# A nanobody against Peptococcus isopentenyldiphosphate isomerase

Target sequence: MELWELLDAAGSPTGELHRRGDALPQGRYHAIIGVWTLHRQLKRVLITRRAPEKIICPNRWENTGGSVIAGETAPQAAARELREETGLHSTPGDLIQVATIQNGQVFANCFINYTAQPPDSIVLQAEETVDYRWVSLAEIDAIIAAGHFAEPEIIQYRTCRPFLAQALQDL

Starting nanobody: EVQLVESGGGLVQTGDSLRLSCAASGSFSSYDAAAWFRQAPGKQRELVARVDRSGITSYADFAKVRFTISRDTAKQTVYLQMSSLRPEDTAVYYCAVSVERTDYWGQGTQVTVSS

Predicted starting complex, target first:
Amino acid sequence: MELWELLDAAGSPTGELHRRGDALPQGRYHAIIGVWTLHRQLKRVLITRRAPEKIICPNRWENTGGSVIAGETAPQAAARELREETGLHSTPGDLIQVATIQNGQVFANCFINYTAQPPDSIVLQAEETVDYRWVSLAEIDAIIAAGHFAEPEIIQYRTCRPFLAQALQDL
Amino acid sequence: EVQLVESGGGLVQTGDSLRLSCAASGSFSSYDAAAWFRQAPGKQRELVARVDRSGITSYADFAKVRFTISRDTAKQTVYLQMSSLRPEDTAVYYCAVSVERTDYWGQGTQVTVSS
Repeated sequence: MELWELLDAAGSPTGELHRRGDALPQGRYHAIIGVWTLHRQLKRVLITRRAPEKIICPNRWENTGGSVIAGETAPQAAARELREETGLHSTPGDLIQVATIQNGQVFANCFINYTAQPPDSIVLQAEETVDYRWVSLAEIDAIIAAGHFAEPEIIQYRTCRPFLAQALQDL
Repeated sequence: EVQLVESGGGLVQTGDSLRLSCAASGSFSSYDAAAWFRQAPGKQRELVARVDRSGITSYADFAKVRFTISRDTAKQTVYLQMSSLRPEDTAVYYCAVSVERTDYWGQGTQVTVSS
């Protein structure tokens, strides 16, 4: 049973626990994370492709993401999701938060992760993802224009894109 | 915990109609989407139909003409109306929902279409 700690409209913890799948009470919010992983040597961004059996956005490309569960911080959730979805190791304190986006009853915490692990060391979640790529921002733009990027992640990408561009330039 | 219970399966003849129901324990206001999948013996599980939070539907090619997915948000129920059934529609049919892009599955209901 996965529990979320609910947030108020300011994004502050309320102490209330919520079962995933139950209706969110009015005036209550939950937290998710998104992570954009940059490869220090390739100077490219990791994207993964959702399995065709996924209900939401089958076959679409996205970054790493997931819900913040009760008892963890957003950086802890981001590190956990990176490990689970991609096999990448990250310390929560090394993740750099670049944005918080409110959309409906959700606060999305957006991070940059840096890695020097071999580019071919990605370990996909078998039933969840079927492919990965290391791509430029221009390639992500083209994937979005072609309709092949996960729609919920496009707003996050556009908000984060200036930070991603600067981070890639600074490598 | 999201729990899903399918019902309405059974043995029918070619050309019959059948309506599958899926009762969900959560709230459709929290679901990103609901879907029906099917798995015939020795085959991979395949999408039949999907409906998202906004009510937009999509269908596998074999289902586009003969099947209709719908939902009743007041009853927390998803339906699959199947018409003009054929023996090749014989499969276990699974209801599924997505909550924050994590998928939850029912136990499945058997549909068998005889000649």

Residues are numbered sequentially along each chain, not by an antibody scheme. The site on the isomerase comprised strand residues, including W4, H30, I32 and G65–S67, together with the N-terminus and the R20–A23 and E53–P58 loop segments.

In the starting model, the binder's A35, F37, R50, A96, S98 and D103 surrounded target I55, while its S27 and S30 hydrogen-bonded to target G21. In CDR3, E100 reached target W4 and H30, and R101 formed salt bridges with target E62 and E153.

The effects of replacements were inferred by structure prediction, so poses and outcomes alike were computed, not measured. Each mutant was built on and compared with the best design so far, called the baseline.

## CDR1 and CDR3 around target I55, I56 and R20

The predicted interaction of the A33I mutant was far weaker than the baseline's. The binder's A33 had only grazed target I55 and I56, and the mutant could not be placed reliably. A branched side chain may have been too large here, despite the hydrophobic neighbors.

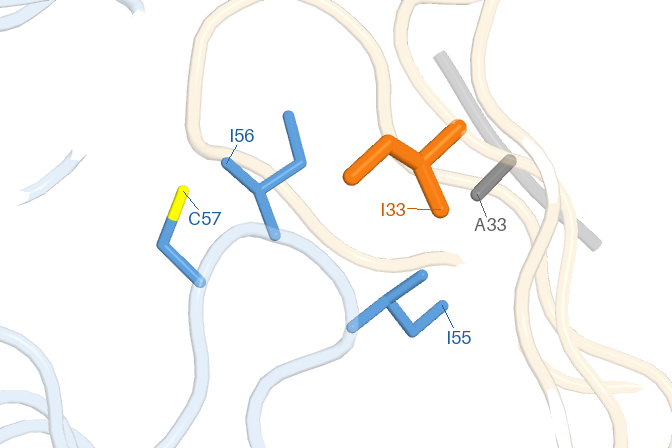
A33I near target I55, I56 and C57, with the old side chain gray, the new one orange and target residues blue. Here and below, any dashes link polar atoms that lie close in one sampled model; the description keeps to bonds found in a majority of the models.

The R101F mutant was expected to bind much less avidly than the baseline. The binder's arginine had touched target I56 and paired with E62 and E153, although it lay near the target's like-charged R50. Phenylalanine gave no dependable pose, perhaps because this design relied on those salt bridges.

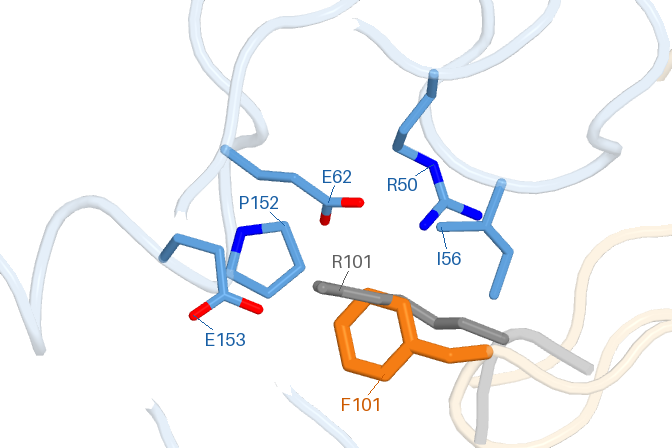
R101F among target R50, I56, E62, P152 and E153.

When S98H was modeled, the complex was greatly destabilized. The binder's small serine had rested against target I55 and I56. The mutant's placement was uncertain, but an imidazole ring plausibly needed more room than was available.

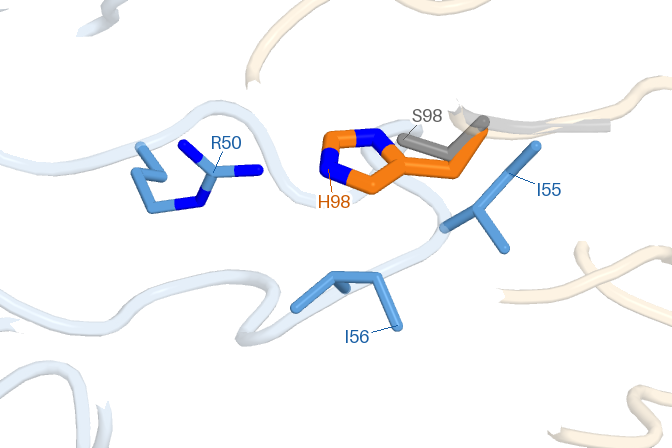
S98H beside target R50, I55 and I56.

With Y104W, the computed interaction lost much of its strength. The binder's tyrosine had just brushed target R20. Tryptophan can stack against arginine, but no trustworthy pose emerged, and so faint an original contact did not explain the loss.

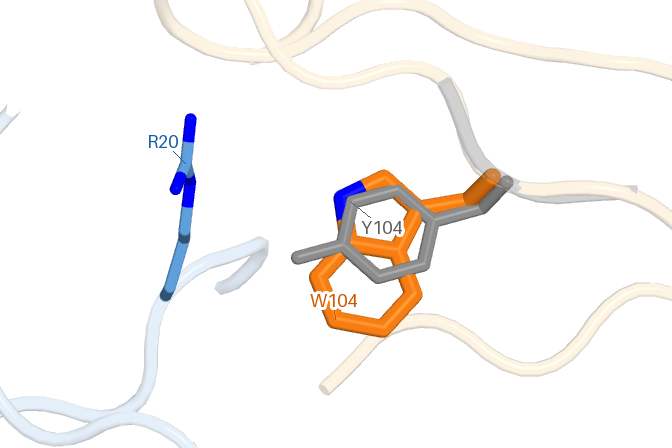
Y104W next to target R20.

The Y104Q mutant was predicted to bind less avidly than the baseline, though the drop was smaller than with tryptophan. It too lacked a reliable pose. Since a larger ring and a flexible amide both fared worse, the binder's tyrosine may have supported CDR3's shape beyond its marginal contact with target R20.

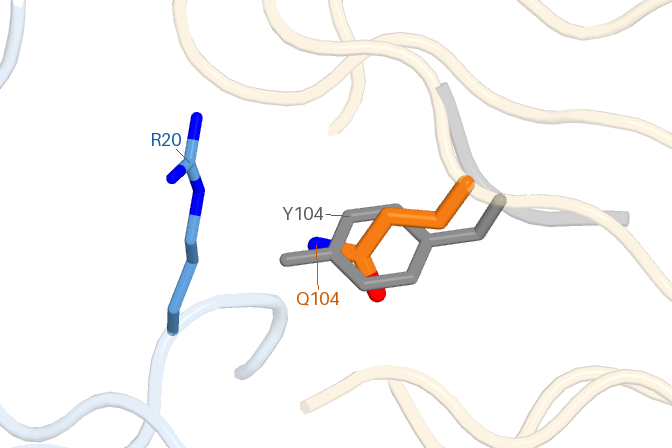
Y104Q next to target R20.

Modeling A33L destabilized the complex severely. Like isoleucine, leucine left the binder without a credible placement against target I55 and I56, suggesting a problem of size more than of branching. The starting design remained the baseline.

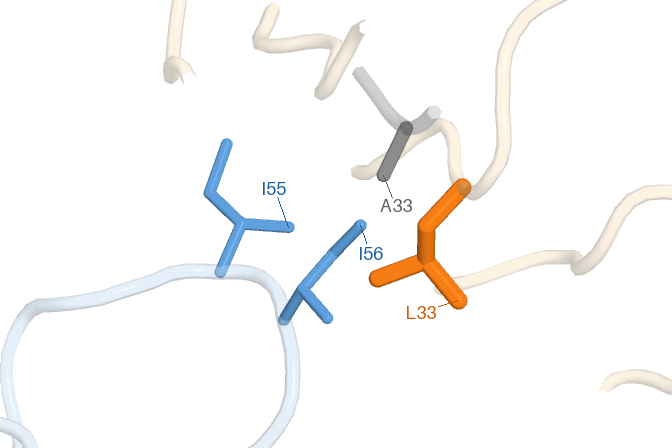
A33L near target I55 and I56.

## CDR2 and the CDR3 loop

The D52F/V99I/T102K mutant gained predicted strength and became the baseline. The binder's D52 had made no persistent contact, whereas F52 lay against target I56, a suitable hydrophobic partner. I99 kept the backbone hydrogen bond to target R20 but lost valine's contact with G21, and K102 leaned on R20 where threonine had hydrogen-bonded to it.

Nearby, the binder's Y104 gained a hydrogen bond to target R20, and its R101 shifted from target I56 toward G65. The three replacements were not separated, so none could be credited alone.

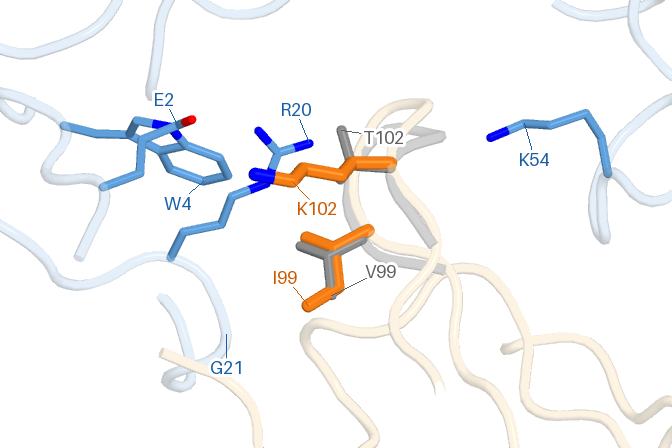
V99I and T102K with target E2, W4, R20, G21 and K54.

On this baseline, R101F was expected to bind less avidly. The binder's arginine had formed a salt bridge with target E62 and hydrogen bonds to K54 and the G65 backbone. Phenylalanine instead settled against target R50, I56, C57 and P152, and that packing apparently did not repay the lost polar contacts.

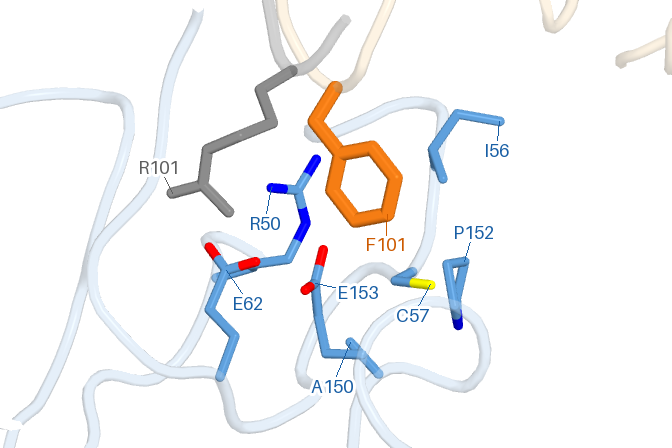
R101F among target R50, I56, C57, E62, A150, P152 and E153.

When S98P/E100S/R101L was modeled, the complex was strongly destabilized. The binder's P98 touched target I56 as well as I55. S100 kept the hydrogen bond to target H30 but gave up glutamate's packing against W4 and H30, and L101 traded the E62 salt bridge for contacts with target R50, I56, P152 and E153. The binder's S27 and S30 also lost their bonds to target G21, so the cost could not be traced to one replacement.

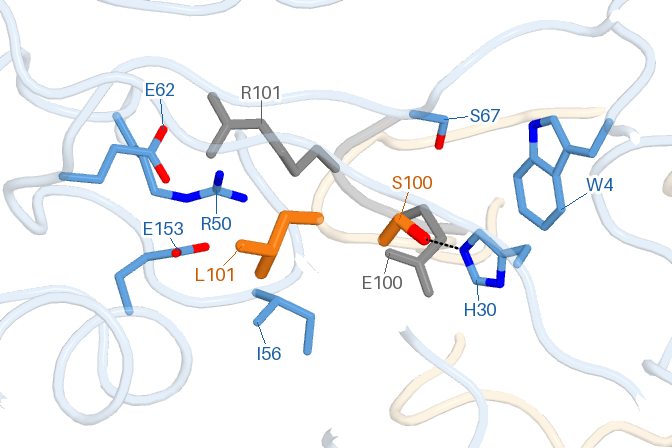
E100S and R101L with target W4, H30, R50, I56, E62, S67 and E153.

The I99Y mutant's predicted interaction was far weaker than the baseline's. Tyrosine reached target W4, R20 and G21 and hydrogen-bonded to the D22 backbone. However, the main-chain bond from binder position 99 to target R20 disappeared, as did the hold of binder S27 on target G21 and A23. The ring probably displaced backbone pairings that valine and isoleucine had allowed.

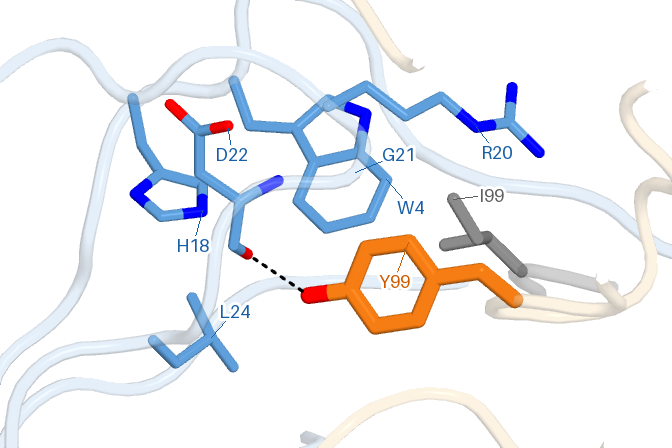
I99Y with target W4, H18, R20, G21, D22 and L24.

Built on this baseline, S98H was again expected to bind far less avidly. Histidine touched both target I55 and I56, where serine now touched only I55, but the binder's D32 lost its contact with I56. This was consistent with crowding, and the baseline stood.

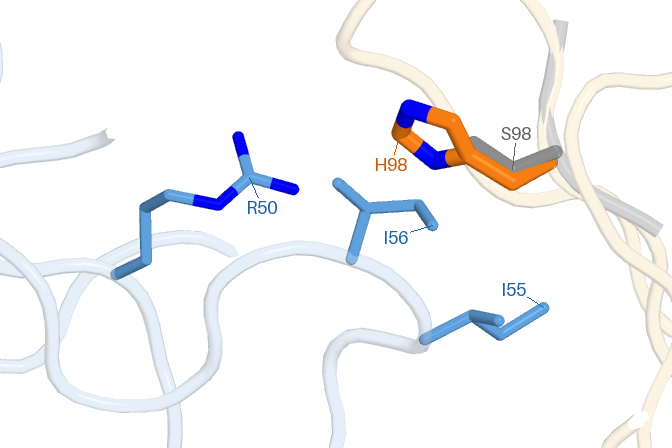
S98H beside target R50, I55 and I56.

## CDR1 and neighboring positions

Modeling D32W/A33M/F52I greatly destabilized the complex. The binder's D32 and F52 had flanked target I56, with A33 at the fringe, and the mutant had no reliable pose. Methionine fitted the pattern of poorly tolerated bulk at position 33, but either accompanying replacement could have contributed.

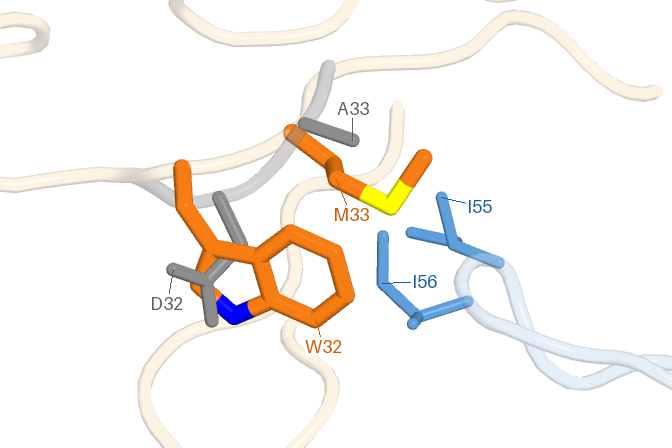
D32W and A33M near target I55 and I56, with the mutant laid onto the earlier design's pose.

With G26K/S27W/S98G, the computed interaction weakened sharply. The binder's K26 found no lasting partner, where glycine had skimmed target G21 and D22. W27 lay against target R19 and D22, giving up serine's backbone bond to G21 and contact with A23. G98 hardly reached target I55, and the binder's F52 left target I56. Both target loops thus seemed less well held, though the individual effects were unresolved.

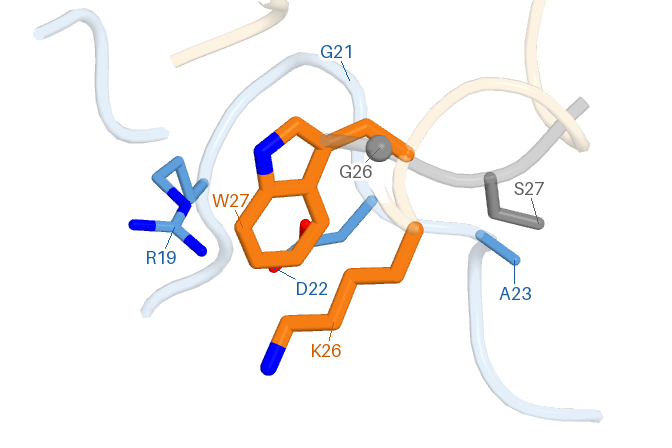
G26K and S27W along target R19, G21, D22 and A23.

## CDR3 between the E53 loop and the strands

The D103Q mutant was predicted to bind more avidly and became the baseline. The binder's aspartate had formed a salt bridge with target K54 and a hydrogen bond to the I55 backbone. Glutamine gave up the salt bridge but still lay against K54 and I55, and it bonded to the backbones of both E53 and I55.

The binder's framework R45 also gained a salt bridge with target E53, while its Y104 lost the bond to target R20. A longer, neutral amide plausibly suited this loop by donating hydrogen bonds and removing a negative charge near E53.

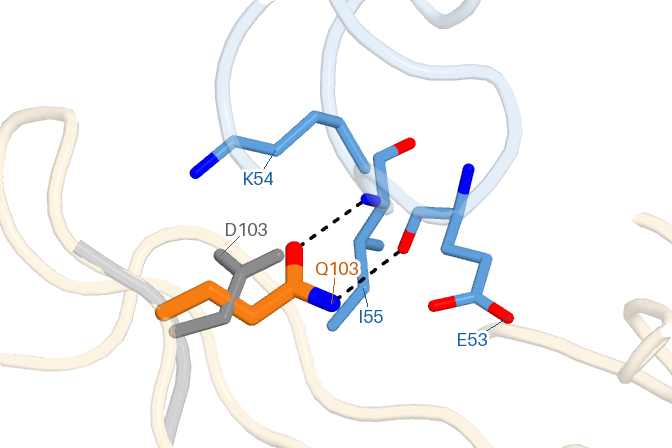
D103Q against target E53, K54 and I55.

When R101F was modeled on the Q103 baseline, the complex was stabilized, and this mutant was carried forward. The binder lost its salt bridges to target E62 and E153, but also the like-charge encounter with target R50. This time the ring lay against target I32, G65 and G66, where glycines leave a flat surface suited to an aromatic face. The binder's E100 added a hydrogen bond to target S67.

Only D103Q distinguished this mutant from the previous R101F mutant, which had lost ground. Glutamine may therefore have positioned CDR3 so that the ring could reach the strands.

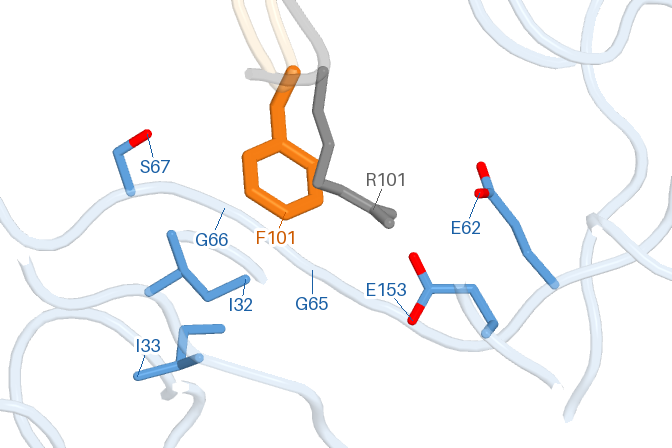
R101F with target I32, I33, E62, G65, G66, S67 and E153.

## The CDR1 and CDR2 flank

The S29A/A34D/F52Y mutant lost much of the baseline's predicted strength and was not retained. The binder's A29, previously a peripheral serine, took over the contacts of S27 with target G21 and A23. Y52 touched target I56 as phenylalanine had. D34 made no stable contact where alanine had grazed target I55, and the binder's E100 lost its hydrogen bond to target H30. A charge near the I55 pocket may have been costly, but it was not tested alone.

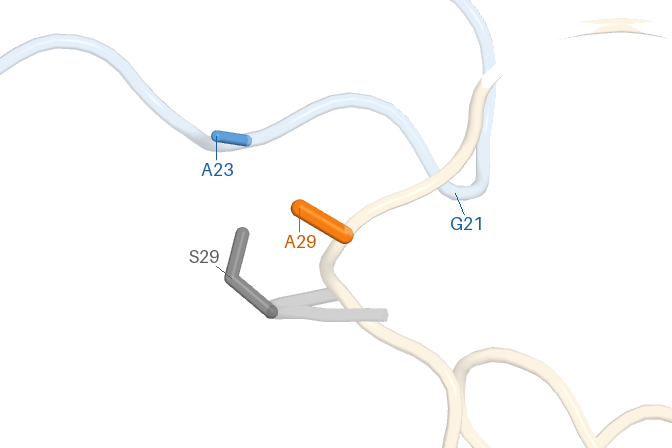
S29A beside target G21 and A23.

## What the target wants from a binder

The best design carried D52F/V99I/R101F/T102K/D103Q. Its interface was confidently modeled, and it was predicted to bind far better than the start.

Final sequence: EVQLVESGGGLVQTGDSLRLSCAASGSFSSYDAAAWFRQAPGKQRELVARVFRSGITSYADFAKVRFTISRDTAKQTVYLQMSSLRPEDTAVYYCAVSIEFKQYWGQGTQVTVSS

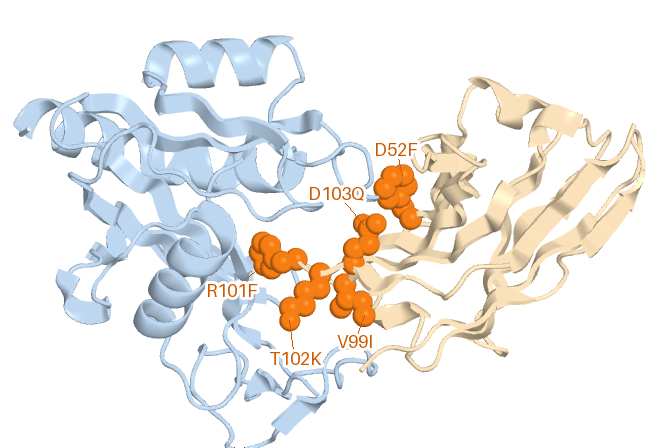
The final complex, with the target pale blue, the binder pale orange and side chains that differ from the start as orange spheres.

The predictions favored enclosing target I55 with the binder's A35, F37, R50 and S98, and flanking target I56 with D32 and F52. They preferred a neutral amide at binder 103 to bond with that loop's backbone, alongside R45 pairing with target E53.

On the strands, the best model kept binder E100 against target W4, H30, I32 and S67. Phenylalanine at binder 101 was favored only with Q103 present, and arginine fared better otherwise. Along the R20 loop, the predictions favored serines at binder 27 and 30, valine or isoleucine at 99 and tyrosine at 104. The binder's K102 ended up paired with target E2, though its own contribution was never isolated.

The predictions argued against bulk at binder 33, 98 and 99, and against mutants that disturbed the backbone bonds to target R20 and G21, even when they offered new side-chain contacts.